User: The target is the probable 4-deoxy-4-formamido-L-arabinose-phosphoundecaprenol deformylase ArnD from Wigglesworthia glossinidia brevipalpis.

Target sequence: MGTKLGVPNLWEILNKKKIKATFFFTVGPDNMGRHFWRLIKPKFLFKMFRINPFKIYGLNILRSGFIGKGKNIGKICKNEIKSASKDHEIGLHAWDHFSWQTWINMFSKKKIIKHINLGKNALQHIIKYPVTCFASPGWRTNEYVLRTLKNNFNFSYNSDCRGSNLFFPYLGDGKIGSLQIPVTLPTFDEVINIKTTIKKYNSFIIKLIKTQLNFSVYTIHAEIEGMKYKKEFEEFLNIAINEGINFCRLKDLIPKEIENIPIYKINHKTIPGRDGWIAYQQKIIK

Starting minibinder: PRVLAIRITDSNYYRYAVLRRFARILNRSDDDDGDVDDVLRELRRLVRRYDKFGSIDRELFEFMEAIIAVVAGLRRRRRRRRRRR

In silico complex, binder last:
Amino acid sequence: MGTKLGVPNLWEILNKKKIKATFFFTVGPDNMGRHFWRLIKPKFLFKMFRINPFKIYGLNILRSGFIGKGKNIGKICKNEIKSASKDHEIGLHAWDHFSWQTWINMFSKKKIIKHINLGKNALQHIIKYPVTCFASPGWRTNEYVLRTLKNNFNFSYNSDCRGSNLFFPYLGDGKIGSLQIPVTLPTFDEVINIKTTIKKYNSFIIKLIKTQLNFSVYTIHAEIEGMKYKKEFEEFLNIAINEGINFCRLKDLIPKEIENIPIYKINHKTIPGRDGWIAYQQKIIK
Amino acid sequence: PRVLAIRITDSNYYRYAVLRRFARILNRSDDDDGDVDDVLRELRRLVRRYDKFGSIDRELFEFMEAIIAVVAGLRRRRRRRRRRR
């Protein structure tokens, strides 16, 4: 599990190199197994019960968490989250990642508020200080969600979309949302074996950083770069340091004078190498 | 730019995408006209691809392998019935 195994690997690497970063945590149940069973034809489910696979693979299937309600990530990974919080910025990555990513366009206002409160309260209980930033799972957000967040919470910033610079999102009717710090770089899974190889990946990302004028925001997946590709991530950091790249937390990107931060809108698009839609920063056309 | 901010997440996106594809392939094993051997090959290929890519964990891997074993058991029962004819 990325949070259980990958997160400690990543903060150990970062701390060794004296780099500060931002960790966004999902702390609610992992209901992936329950959603999987809904996709399976009833006839196959009946055949499974007759074969009795739980007798053959019983404890392994039960231990997997793919039967029934998923385990709370905040409870299982409390120590890992608390350890990261000692040296790094901590933000909320929703309560239930799958439900947010899949159904966010259908959430009522009450469901959005409940979802965020559950996650925020659980995370604050673990780290013992206020959570002041939020990142939408899968870069999945919309104007209704952003309006709900603005009206009901006081996050210092959100990181909900892809883009190129800090902005305030226009929400219609003269309303603006909370400050956005967009992600500016692609992720490992979006480019590997499409635009580059594993061997050339770090050079590819460094080249992209050099083309960006203001700052770069790079998403690292604990389940990928924190696990199988841990050595490649260490090498990336070495290359970046040697190239004179300075590291900071997301909150460190916020300027003292926020009055000059432009207003953009949020739109939706697909991108190569990624299933489904994401939110992105879009200039307002005059 | 000289400044890089790193954000770290544990995205379950790949786990959900893998499971959706796995479910679609698996559902074809229930067709009377379906080729269970083709379904087994596709399921195993899917697991190997995503395991090699590093996007599935041990729990997900073991779960998918357990379901593949169920399909293999169904294939053996089909073969026994055909031989008895």

Expert: All structures and changes in binding described here are computed, not measured.

User: The first trial edits the binder with Y16F/V70K. What happens?

Expert: Predicted binding is essentially unchanged, so the starting design remains the reference, the best so far. Without its hydroxyl, the binder's ring at 16 still rests against target M32 and F98. The lysine at 70 touches target I56 instead of M48.

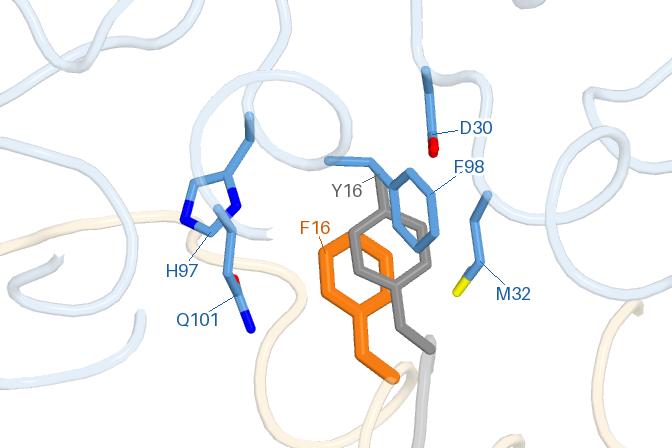
Y16F near target M32, H97 and F98, with the old side chain gray, the new one orange and target residues blue. These views use one predicted model apiece and draw its polar contacts as dashes; the text follows the consensus of the predictions, so the two can differ.

User: What about T9D/Y13E?

Expert: Predicted affinity increases, and this becomes the reference. Binder D9 keeps the strand's backbone hydrogen bonds and lies against target H93 and T219. In the first helix, where tyrosine leaned on target R274, E13 forms a salt bridge with it and a hydrogen bond to target H221. Acids plausibly suit these histidine and arginine neighbours, though neither edit can be credited alone.

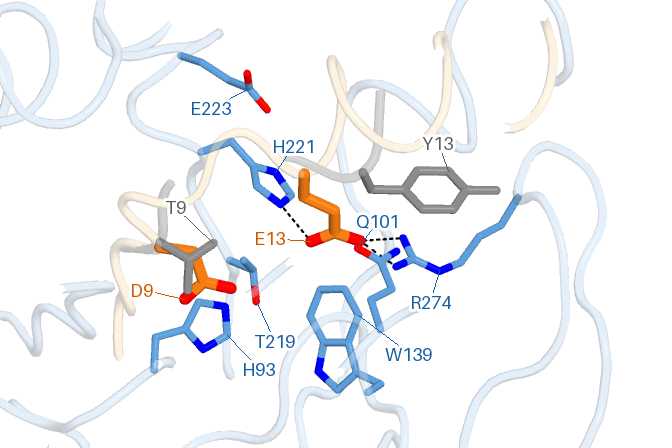
T9D/Y13E among target H93, H221, E223 and R274.

User: And R7A/Y16E?

Expert: The modelled interaction gets stronger, so both edits join the reference. Binder A7 gives up arginine's contacts with target S159, W139, V183 and L250, but keeps F24 and the backbone pairing. Binder E16 trades tyrosine's hydrogen bond to target D30 for bonds to H97 and the F98 backbone. Binder D9 also gains hydrogen bonds to target H93 and H221. The new polar contacts may explain the gain, as may removing a bulky charge from largely hydrophobic surroundings.

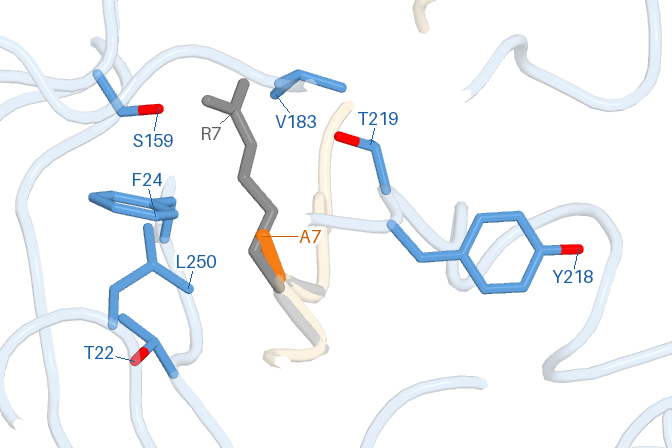
R7A near target F24, S159, V183 and L250.

User: How does V3R/D10S do?

Expert: It scores about level with the reference, which stays. Binder R3 still pairs with target S216 and reaches the D252 backbone. In the loop after the strand, S10 loses aspartate's bonds to target T26 but keeps those to T3 and F24. Preserved backbone pairing may be why both are tolerated.

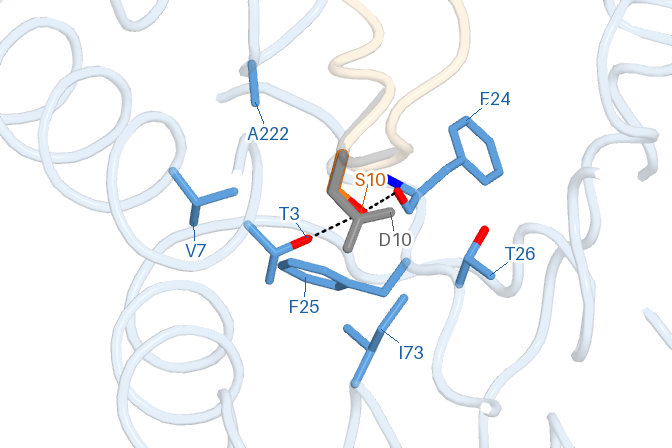
D10S beside target T3, F24, F25 and T26.

User: What does I8Y/L19I do?

Expert: Predicted binding is greatly reduced, and the pair is dropped. Binder I8 sat among target L10, F23 and I220. Tyrosine touches these and more, but neighbouring binder D9 loses hydrogen bonds to target H221 and A222, suggesting that the ring crowds the strand. Binder I19 keeps leucine's contacts and adds target F98.

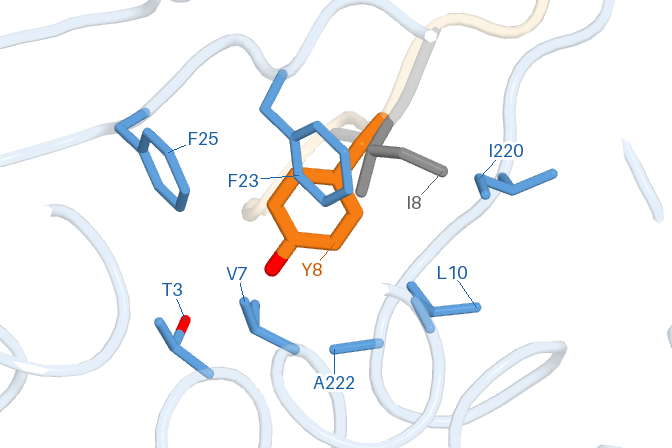
I8Y among target L10, F23, F25 and I220.

User: What comes of E16R/K52Y?

Expert: This is expected to be a much weaker binder, so the reference holds. Binder R16 gains a salt bridge with target D30 but loses glutamate's hydrogen bonds to H97 and F98. Binder Y52 makes the same contacts as lysine, so position 16 is the likelier cause.

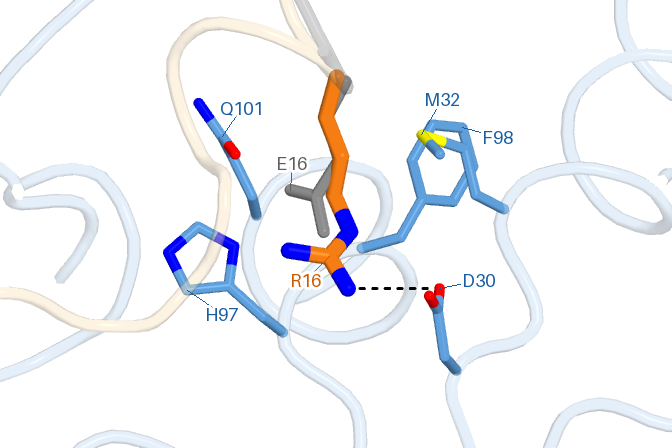
E16R near target D30, H97 and F98.

User: And L4K/E16Y?

Expert: Predicted affinity decreases sharply, and neither edit is kept. Binder L4 fills a hydrophobic site formed by target I209, F236, I245 and F247. Lysine loses F236 and brings a charge there, which is probably costly. Restoring the binder's Y16 again sacrifices the bonds to target H97 and F98, so either edit could be responsible.

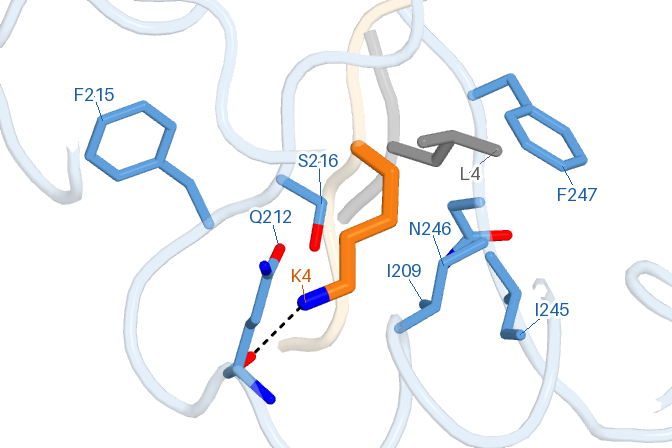
L4K among target I209, I245 and F247.

User: What about I6V/R49Y?

Expert: The modelled interaction is about as strong as before, leaving the reference in place. The shorter V6 in the binder's strand loses target A21 and F233 while holding I220 and F247. Binder Y49 only grazes target D189, whose backbone the arginine bonded to. Those lost contacts appear dispensable.

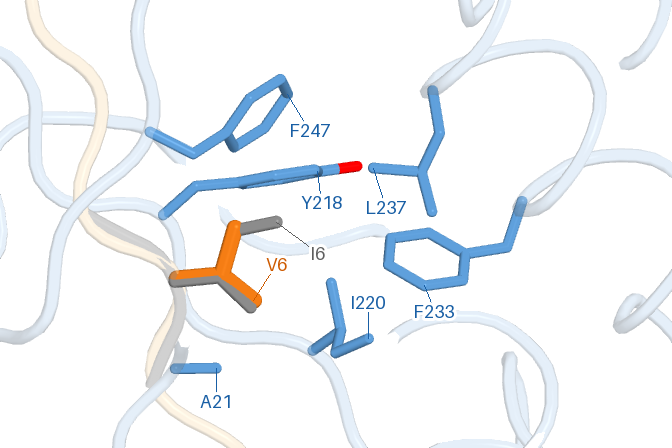
I6V near target A21, I220, F233 and F247.

User: How does R20K/A23L fare?

Expert: Predicted binding barely moves, and the reference stays. Binder K20 leaves target L39 and Q101 for a hydrogen bond to T102, remaining near the like charge of R140. Binder L23 adds target I40 to alanine's F36 and L39, with no evident net benefit.

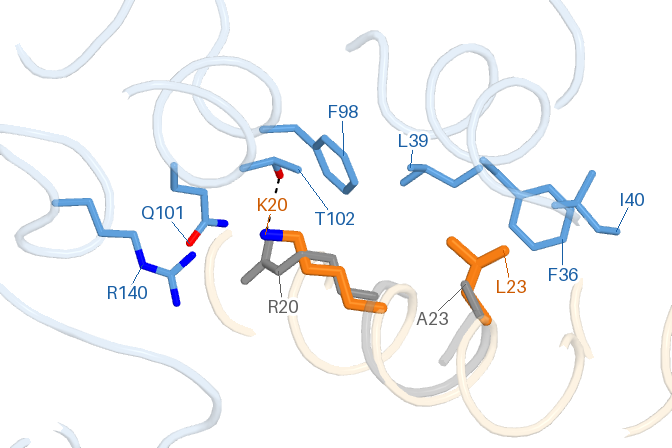
R20K/A23L beside target F36, L39, I40, T102 and R140.

User: What happens with K52F/F53L?

Expert: It scores above the reference and replaces it. In the binder's second helix, F52 meets target I192 instead of I198 and keeps its backbone bonds to K228 and Y229. The smaller L53 gives up target I192 but stays against F188 and D189. The two hydrophobic side chains may share this surface better, though their contributions cannot be separated.

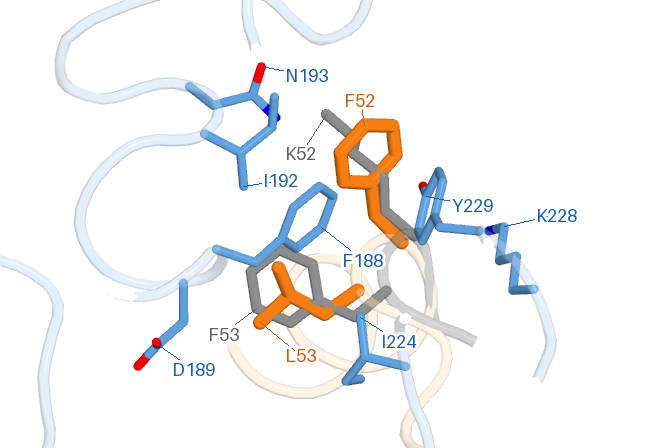
K52F/F53L near target F188, D189, I192 and K228.

User: And A7S/E16K?

Expert: The modelled interaction gets far weaker, so both are discarded. Binder S7 keeps the backbone pairing but loses alanine's contact with target F24. Binder K16 remains against target H97 and F98 without hydrogen bonding to them, probably because its amine cannot accept hydrogen bonds as a carboxylate does.

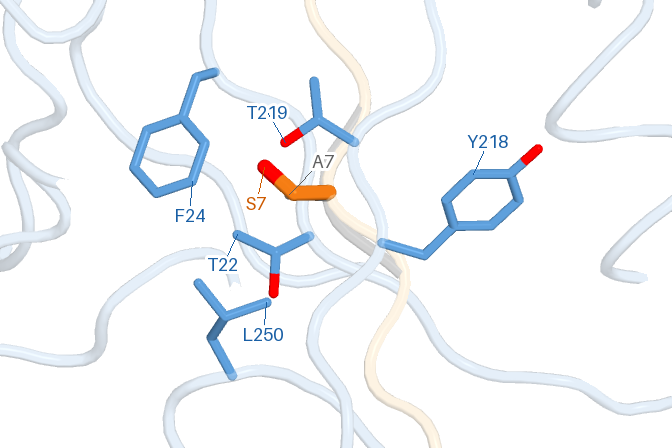
A7S near target T22, F24 and Y218.

User: What does P1G/F63L give?

Expert: Predicted affinity decreases, and the reference is retained. Binder position 1 hardly meets the target either way. In the third helix, L63 keeps target F36, W37 and F66, exchanging S64 for I61. An aromatic ring may suit that cluster better, but binder D51 and F52 also lose backbone bonds to target K228, so the cause is uncertain.

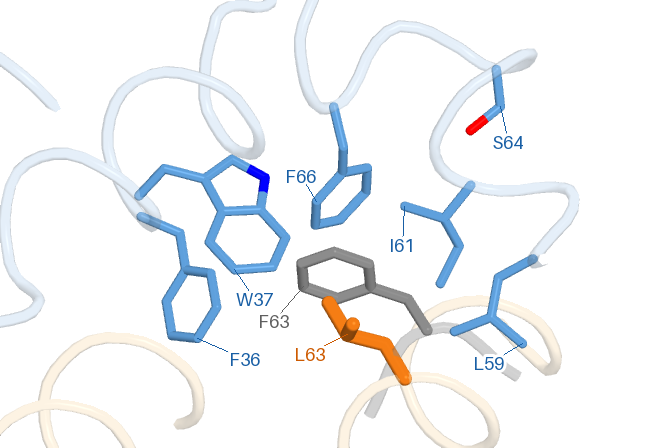
F63L among target F36, W37, I61 and F66.

User: What about L4Y/I8L?

Expert: This scores far below the reference and is set aside. Binder Y4 loses target I209, F236 and I245, while L8 loses target L10 and F23. Both positions also lose their backbone hydrogen bonds. The strand appears to have come partly unseated, suggesting that shape matters here as well as hydrophobicity.

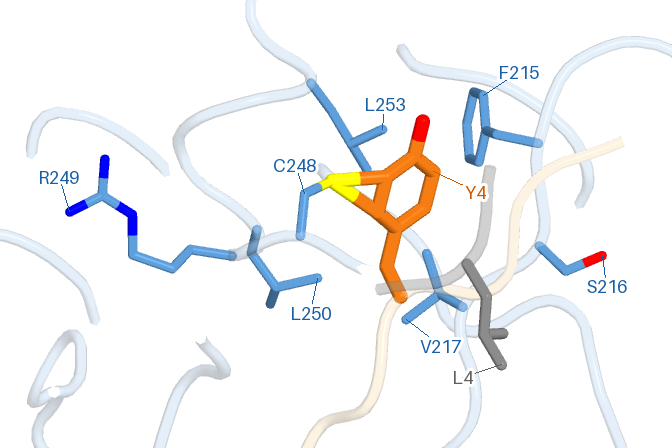
L4Y near target F215, S216 and C248.

User: How does E13K/R77M do?

Expert: Predicted binding is reduced, so the reference stands. Binder K13 replaces the salt bridge to target R274 with a like-charge encounter and loses the hydrogen bond to H221. Binder M77 touches target I51 just as arginine did, making the charge reversal the likelier explanation.

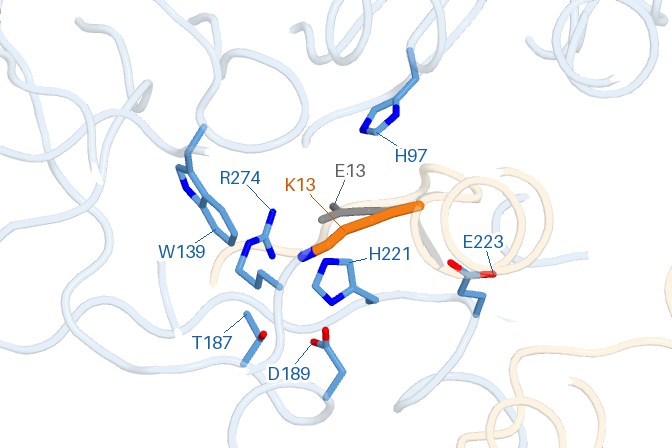
E13K near target H97, H221 and R274.

User: And E16F/I67V?

Expert: A much weaker binder is expected, and the edits are not adopted. Binder F16 touches target M32 and F98 but loses H97 and glutamate's hydrogen bonds. Binder V67 slips away from target F36. Phenylalanine at 16 was tolerated in place of tyrosine, so the cost probably reflects losing glutamate more than adding a ring.

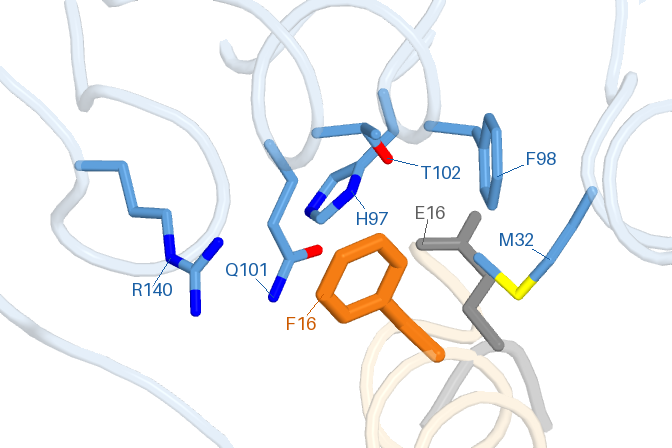
E16F beside target M32, H97 and F98.

User: Which design is best overall?

Expert: The one carrying R7A/T9D/Y13E/Y16E/K52F/F53L. It is expected to be a far stronger binder than the start, and its interface is modelled with confidence.

Final sequence: PRVLAIAIDDSNEYREAVLRRFARILNRSDDDDGDVDDVLRELRRLVRRYDFLGSIDRELFEFMEAIIAVVAGLRRRRRRRRRRR

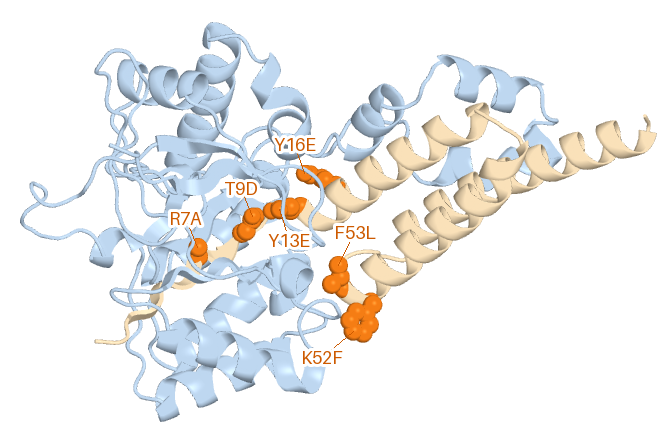
The final complex, with the target pale blue, the binder pale orange and side chains that differ from the start as orange spheres.

User: What does this target want from a binder?

Expert: The predictions favor a strand that pairs with the target backbone along S216 to A222 and T22 to F24. They prefer leucine at binder position 4 and isoleucine at 8, each in a hydrophobic site, with alanine at 7 and either isoleucine or valine at 6.

They also favor acids at binder positions 9, 13 and 16: D9 by target H93 and H221, E13 by H221 and R274, and E16 by H97 and the F98 backbone. Further along, binder F52 and L53 suit the surface around target F188 and I192, and F63 seems worth keeping against target F36, W37 and F66.

The changes to avoid in the binder are lysine or tyrosine at 4, tyrosine or leucine at 8, a positive charge at 13, and replacing E16, since predicted binding falls sharply in every trial that does so. Because all edits come in pairs, these preferences for single positions remain inferences.